User: The target is an ACT domain protein from an uncultured archaeon.

Target sequence: METSVSKSNKSFPWTRVLVAIIEDRPNIIGPCCVVLGEGKINIASMHVGRIAEGRPQLMVLGIDQMVSDEIMKKFSSVPGVLSAKMVEL

Starting nanobody, numbered sequentially like the target: QVQLQESGGGLVQAGGSLRLSCAASEHTGVIIVMGWFRQAPGKEREFVAAIDWDTGTPYYADSVKGRFTISRDNAKRTQYLQMSSLKPEDTAVYYCAAWIVGLRGGEPVLDQYWGQGTQVTVSS

Here is the predicted structure of the unmutated complex.
Amino acid sequence: METSVSKSNKSFPWTRVLVAIIEDRPNIIGPCCVVLGEGKINIASMHVGRIAEGRPQLMVLGIDQMVSDEIMKKFSSVPGVLSAKMVEL
Amino acid sequence: QVQLQESGGGLVQAGGSLRLSCAASEHTGVIIVMGWFRQAPGKEREFVAAIDWDTGTPYYADSVKGRFTISRDNAKRTQYLQMSSLKPEDTAVYYCAAWIVGLRGGEPVLDQYWGQGTQVTVSS
């Protein structure tokens, strides 16, 4: 018997994140978020880290549901996305 | 707490080669990128190379392209920097760096870790 609160937090007892390596230029993050929105995927958190000036950035998106293969393909196809994967923590 | 351990530094003649290694300690996070930076005396730390941990795609500073090759062994949590055609200008302390995603207080966090550094000296 589980409480309904557990069900929401149980989106997963582990955290899922979408990790992308993206070009260091404007107009990449917005289109990425649009793709996730088309998949009705809620972004719970976002972290962006720079490796070095003029080098790819790391984008880490905390999400509360699995991302389908279809949406992952669209996400990876956004111009400026160099790689993307789901990571279970 | 991830610890990064560099090895392979030393003294080499100009035109020579060295191979640096850096192993990450066992940890619960996920390595996203590893790389190398270097710092010569009196200069700022500068980027040398990085590697996408999943795909193996390398990225290089212009000053080392064609001479240095970065690679990794995922199973050993180890990256390598093969340095060839070394010049006196490559003399520096080389630092291993890693970008790792983990949990801090239940929240996903992207953290950057650094090794202690290994000296590379290229003599004329």
């Amino acid at each position: 018997m589980e409480t309904s609160v557990s069900k929401s937090n149980k989106s997963f007892p582990w955290t899922r994140v979408l990790v992308a390596i993206i070009e260091d230029r404007p107009n990449i993050i917005g289109p990425c978020c649009v793709v996730l929105g088309e998949g009705k995927i809620n972004i719970a958190s976002m972290h962006v880290g720079r490796i070095a000036e003029g080098r790819p950035q790391l984008m880490v998106l905390g999400i509360d549901q699995m991302v389908s293969d279809e949406i992952m393909k669209k996400f990876s196809s956004v111009p400026g996305v160099l790689s993307a994967k789901m990571v279970e923590l | 707490q991830v610890q990064l351990q560099e090895s392979g530094g030393g003294l080499v003649q100009a035109g020579g080669s060295l191979r640096l290694s850096c192993a990450a300690s066992e940890h619960t996070g996920v390595i996203i990128v590893m790389g190398w930076f270097r710092q010569a005396p009196g200069k700022e730390r500068e980027f040398v190379a990085a590697i996408d941990w999943d795909t193996g795609t390398p990225y290089y500073a212009d000053s080392v392209k064609g001479r240095f090759t970065i690679s990794r062994d995922n199973a050993k949590r180890t990256q390598y920097l093969q340095m060839s055609s070394l010049k006196p200008e490559d003399t520096a302390v080389y630092y291993c760096a890693a970008w790792i995603v983990g949990l801090r207080g239940g929240e996903p966090v992207l953290d950057q870790y650094w090794g202690q550094g290994t000296q590379v000296t290229v003599s004329s």

Model: All structures and binding changes here are computed, reflecting how a structure prediction model rates each variant's interface rather than any measurement.

User: What does Asp54Met + Val101Ile + Pro108Thr do to the nanobody? Asp54 in CDR2 forms a salt bridge with target Lys85. In CDR3, Val101 touches target Val60 and Leu89, and Pro108 touches Val17.

Model: The variant ranks far lower, with no reliable pose. Methionine cannot keep the salt bridge, a plausible cost, though any of the mutations could be responsible.

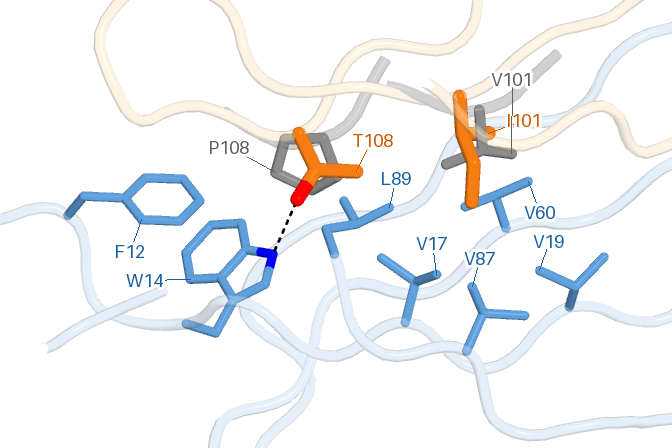
Pro108Thr and Val101Ile near target Val17, Val60 and Leu89, with old side chains gray, new ones orange and target residues blue. Throughout, dashed lines are the polar contacts of just the one model drawn; a bond that most other predictions lack is treated as absent in the text.

User: And Pro108Ile alone, at that contact with target Val17?

Model: Predicted affinity increases, and this becomes the parent sequence. Ile108 keeps Val17 and adds packing and a backbone hydrogen bond with target His47. Replacing proline frees the backbone and supplies a longer nonpolar side chain, both of which may help.

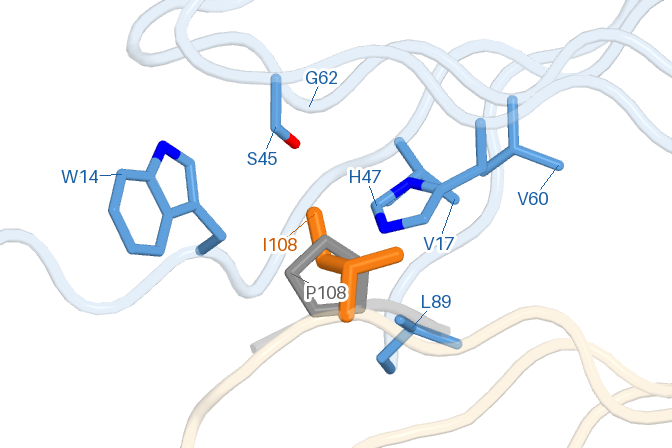
Pro108Ile beside target Val17 and His47.

User: What about Asp52Ser + Trp99Leu + Leu110Ala? Asp52 touches target Ile21 and hydrogen-bonds to Ser83. Trp99 rests on target Ile51 and Leu58, and Leu110 on Leu58 and Val60.

Model: This is predicted to destabilize the complex severely, leaving its geometry uncertain. Shrinking both CDR3 side chains probably uncovers the hydrophobic surface around target Leu58.

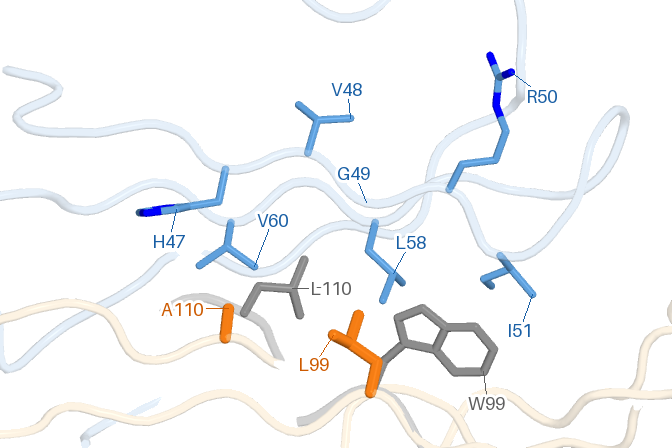
Trp99Leu and Leu110Ala overlaid near target Ile51, Leu58 and Val60.

User: How does Ile32Phe + Tyr59Val + Leu110Tyr fare? Ile32 in CDR1 meets target Val19 and Leu58, Tyr59 lies against Pro56, and Leu110 covers Leu58 and Val60.

Model: It ranks much lower and finds no convincing placement. The new rings may crowd target Leu58.

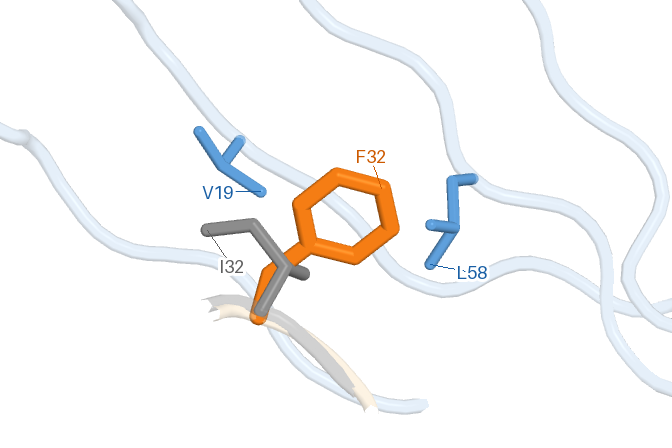
Ile32Phe overlaid beside target Val19 and Leu58.

User: Next is Tyr59Asn + Arg104Ala + Gln112Lys. Only Tyr59 has a steady contact, with target Pro56.

Model: The combination is predicted to stabilize the complex and is carried forward. Asn59 hydrogen-bonds to target Arg55, Lys112 grazes Ile51, and Ala104 makes no lasting contact. A small polar group may suit that target loop, but the credit cannot be divided.

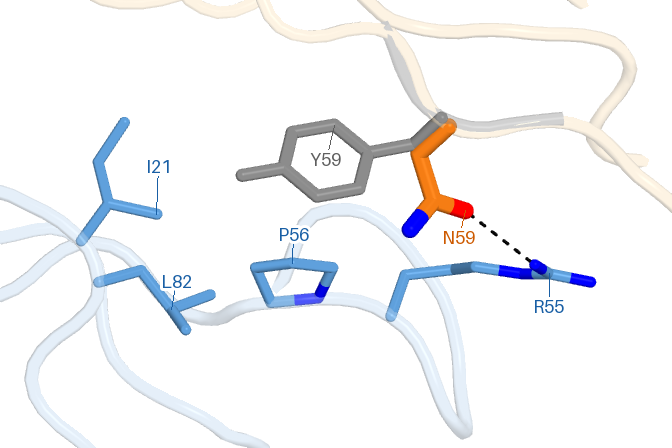
Tyr59Asn near target Arg55 and Pro56.

User: What happens with Ile32Val + Trp99Tyr + Ile108Val? Ile32 and Trp99 flank target Leu58, while Ile108 now touches Thr15, Val17 and His47.

Model: Predicted affinity decreases sharply, and no pose is dependable. Each replacement is smaller, so together they may leave gaps in the packing.

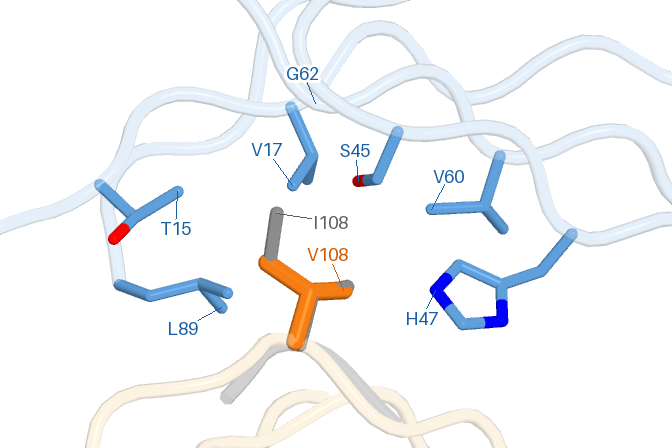
Ile108Val near target Thr15, Val17 and His47.

User: And Val30Leu + Ile32Asp + Ala50Val? Val30 touches target Val87, Ile32 sits on Val19 and Leu58, and Ala50 just brushes Ile51.

Model: The result ranks far below the parent sequence, without a trustworthy pose. Burying aspartate's charge against nonpolar side chains is the likeliest problem, though it is not tested alone.

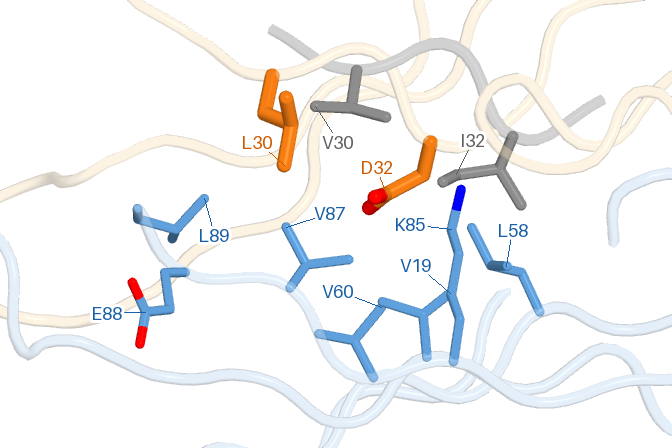
Ile32Asp and Val30Leu near target Val19, Leu58 and Val87.

User: Consider Asp52Asn + Leu110Phe + Lys112Val. The old residues contact target Ile21 and Ser83, Leu58 and Val60, and, faintly, Ile51, respectively.

Model: A large drop in predicted affinity follows, and the nanobody docks differently. Phe110 lands on target Val87 and Leu89, Asn52 skims Thr15, and Val112 has no stable partner. These contacts do not reveal which mutation drives the move.

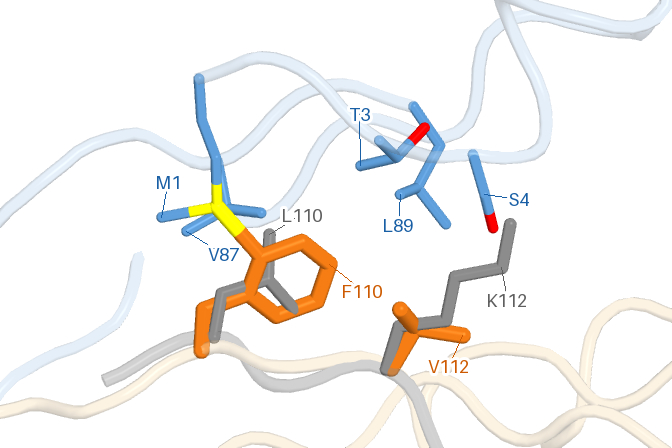
Leu110Phe and Lys112Val overlaid near target Val87 and Leu89.

User: What does Ile32Phe do by itself, where isoleucine meets target Val19 and Leu58?

Model: It is predicted to destabilize the complex greatly, with no clear pose. The ring probably does not fit there, and this mutation could suffice to explain the earlier round containing it.

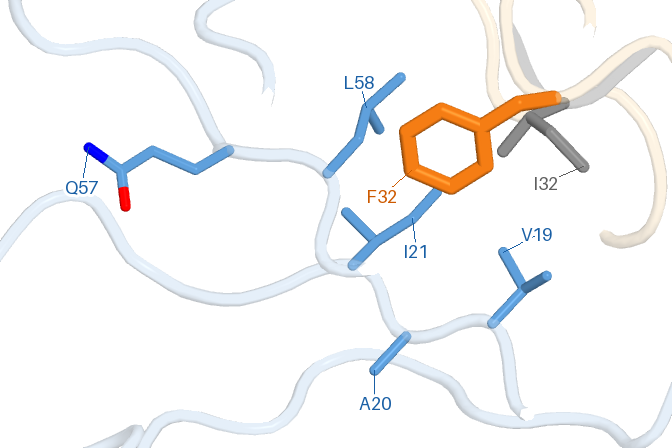
Ile32Phe overlaid near target Val19, Ile21 and Leu58.

User: How about Ala50Ser + Asp52Phe + Ile108Asp? Ala50 is at the edge of target Ile51, Asp52 contacts Ile21 and Ser83, and Ile108 contacts Thr15, Val17 and His47.

Model: This ranks much lower, and its placement is unresolved. A charge beside target Val17 and a bulky ring at binder position 52 are both plausible causes.

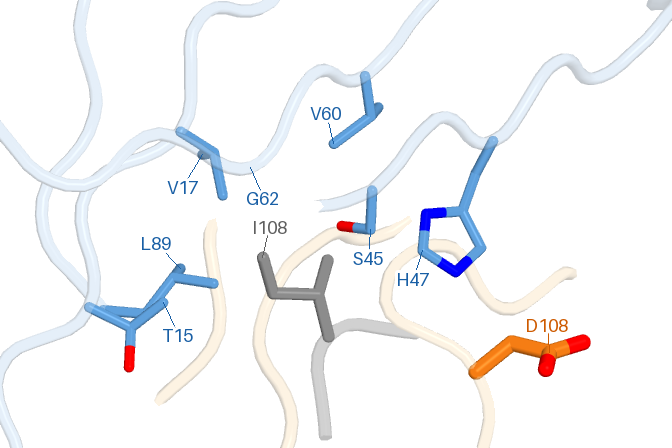
Ile108Asp overlaid near target Val17 and His47.

User: Take Ile32Tyr + Asp54Asn + Asn59Arg. Ile32 touches target Val19 and Leu58, Asp54 pairs with Lys85, and Asn59 bonds to Arg55.

Model: Predicted affinity decreases steeply, in a different pose. Tyr32 meets target Trp14, Val17, Val60 and Leu89, Asn54 reaches His47 and the Met46 backbone, and Arg59 lies on Pro13 and Trp14. Extra bulk, a lost salt bridge and repulsion from target Arg55 could each disfavor the original arrangement.

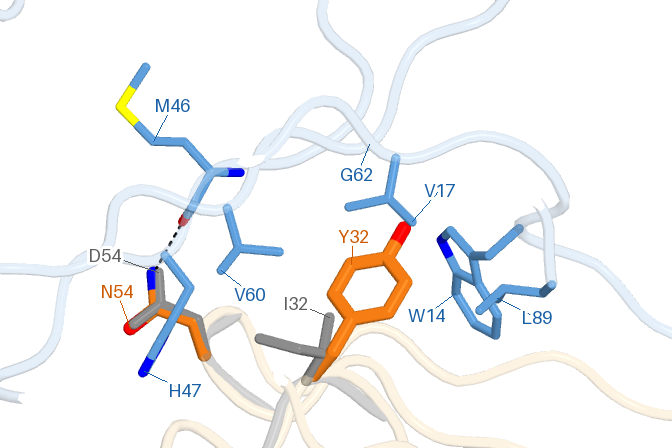
Ile32Tyr and Asp54Asn overlaid near target Trp14, Met46 and His47.

User: What of Asn59Leu + Gly102Gln + Leu110Phe? Asn59 bonds to target Arg55, Gly102 grazes Leu89, and Leu110 covers Leu58 and Val60.

Model: The ranking is essentially unchanged, so the parent sequence stays. Leu59 leans on target Arg55, Gln102 still grazes Leu89, and Phe110 adds His47 to the leucine's contacts. However, binder Val33 loses target Ile51, and binder Asp52 loses Ile21 and Ser83. Gains may offset losses, and position 110 evidently can hold a ring in this setting.

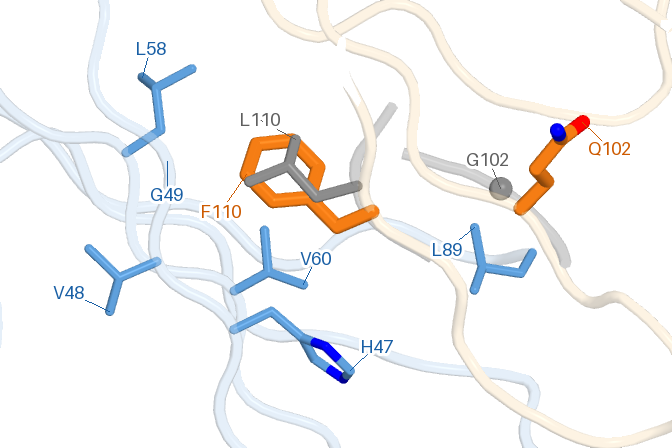
Leu110Phe and Gly102Gln near target His47, Leu58, Val60 and Leu89.

User: And Asp52Leu + Ile108Gly + Leu110Val? These positions face target Ile21 and Ser83; Thr15, Val17 and His47; and Leu58 and Val60.

Model: The variant ranks far lower and binds elsewhere in the model. Gly108 makes a backbone hydrogen bond to target Lys85, Val110 touches Val87, and Leu52 has no consistent contact. Trimming CDR3 probably removes packing that holds the original orientation.

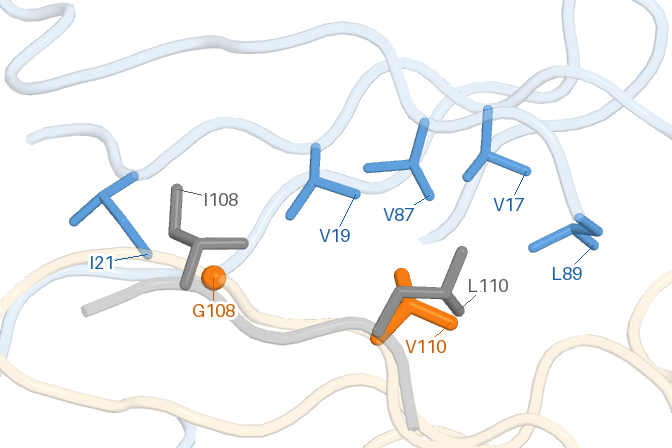
Ile108Gly and Leu110Val overlaid near target Val87 and Leu89.

User: What about Thr55Val in CDR2, where threonine makes no steady target contact?

Model: Predicted affinity decreases greatly, and the pose shifts. Valine makes no steady contact either, so the contacts do not explain this. The threonine hydroxyl might support the loop's shape.

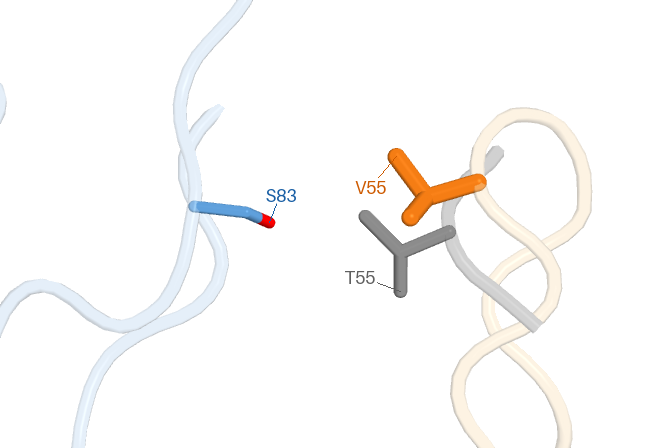
Thr55Val with target Ser83.

User: Now Ile32Leu + Met34Tyr + Val109Gly. Ile32 rests on target Val19 and Leu58, and the other two lack steady contacts.

Model: This ranks higher and becomes the parent sequence. Leu32 keeps both partners, Tyr34 stays off the target, and Gly109 brushes target His47. Binder Trp53 gains target Val87 and binder Leu110 gains His47, while Asp52 loses its bond to target Ser83 and Val101 loses Val60. The loops may settle more favorably, but no single mutation can be credited.

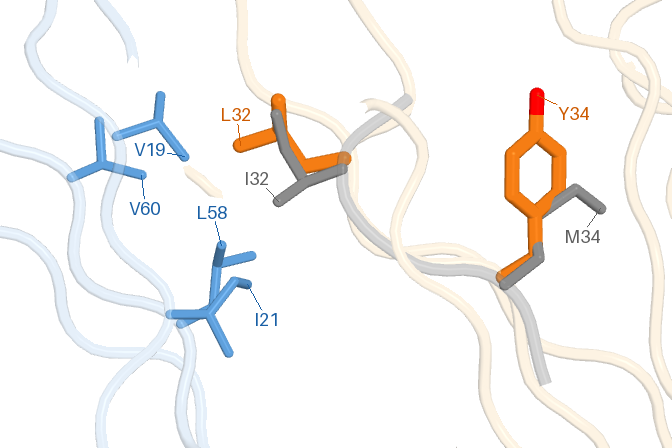
Ile32Leu and Met34Tyr near target Val19 and Leu58.

User: How does Leu32Ile + Val101Ile + Leu110Tyr compare? Leu32 touches target Val19 and Leu58, Val101 touches Leu89, and Leu110 spans His47, Leu58 and Val60.

Model: It is predicted to destabilize the complex substantially. Ile32 and Tyr110 keep the same partners, and Ile101 adds target Val17, Val60 and Val87. Binder Phe37 gains target Ala52 and Asp52 regains target Ser83, but Ile108 loses its packing against target His47. Crowding in CDR3 is possible, though the contacts give no clear explanation.

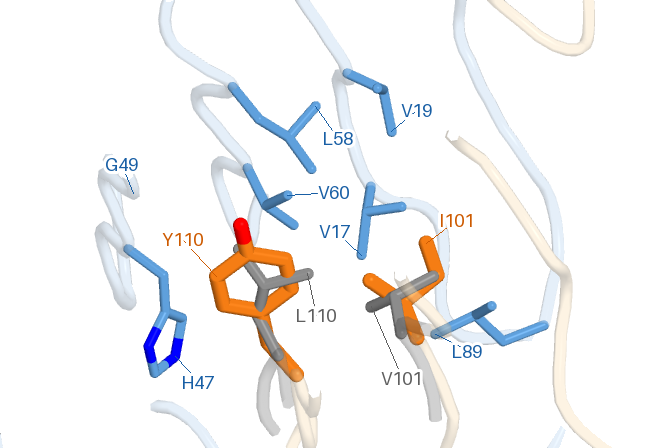
Leu110Tyr and Val101Ile near target His47, Val60 and Leu89.

User: And Asp52Phe alone, replacing the aspartate against target Ile21?

Model: It ranks far lower, with the nanobody in another pose. Phe52 lies among target Phe12, Pro13, Trp14 and Leu89. The ring probably fits poorly at the original site.

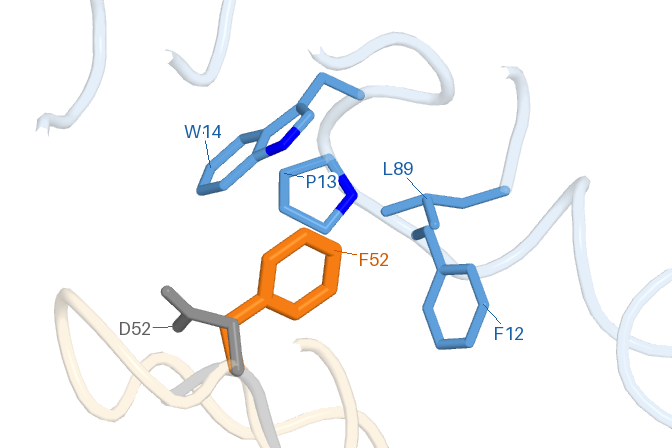
Asp52Phe overlaid near target Phe12, Pro13, Trp14 and Leu89.

User: Which design is best overall, and what does this target want?

Model: The best carries Ile32Leu + Met34Tyr + Tyr59Asn + Arg104Ala + Pro108Ile + Val109Gly + Gln112Lys. It ranks far higher than the start, with a confidently predicted interface.

Its sequence: QVQLQESGGGLVQAGGSLRLSCAASEHTGVILVYGWFRQAPGKEREFVAAIDWDTGTPNYADSVKGRFTISRDNAKRTQYLQMSSLKPEDTAVYYCAAWIVGLAGGEIGLDKYWGQGTQVTVSS

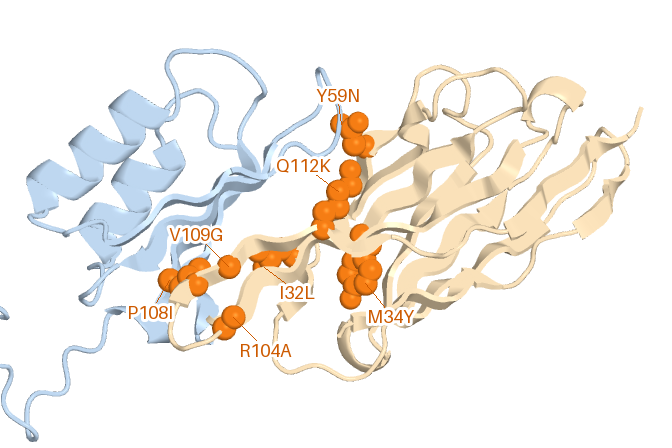
The whole final complex, with the target pale blue, the binder pale orange and side chains that differ from the start as orange spheres.

The predictions favor close nonpolar coverage of the target's strands and neighboring loops. Binder Leu32, Val33, Trp99 and Leu110 surround target Leu58, and Ile108 covers Val17 and His47. Binder Val30 and Trp53 meet target Val87, Val101 and Leu103 meet Leu89, and framework Phe47 lies against Ile51, Ala52 and Arg55. Polar contacts complete the site: binder Asp54 pairs with target Lys85, while Asn59 and the Tyr60 backbone hydrogen-bond to Arg55.

They favor a medium aliphatic side chain at binder position 32, isoleucine over proline at 108, and keeping Asp52 and Thr55. Phenylalanine at 32 or 52 and valine at 55 are each strongly disfavored alone. On weaker evidence from combined mutations, they also argue against shrinking positions 99, 108 and 110, placing charge on the hydrophobic face, or giving up the salt bridge to target Lys85.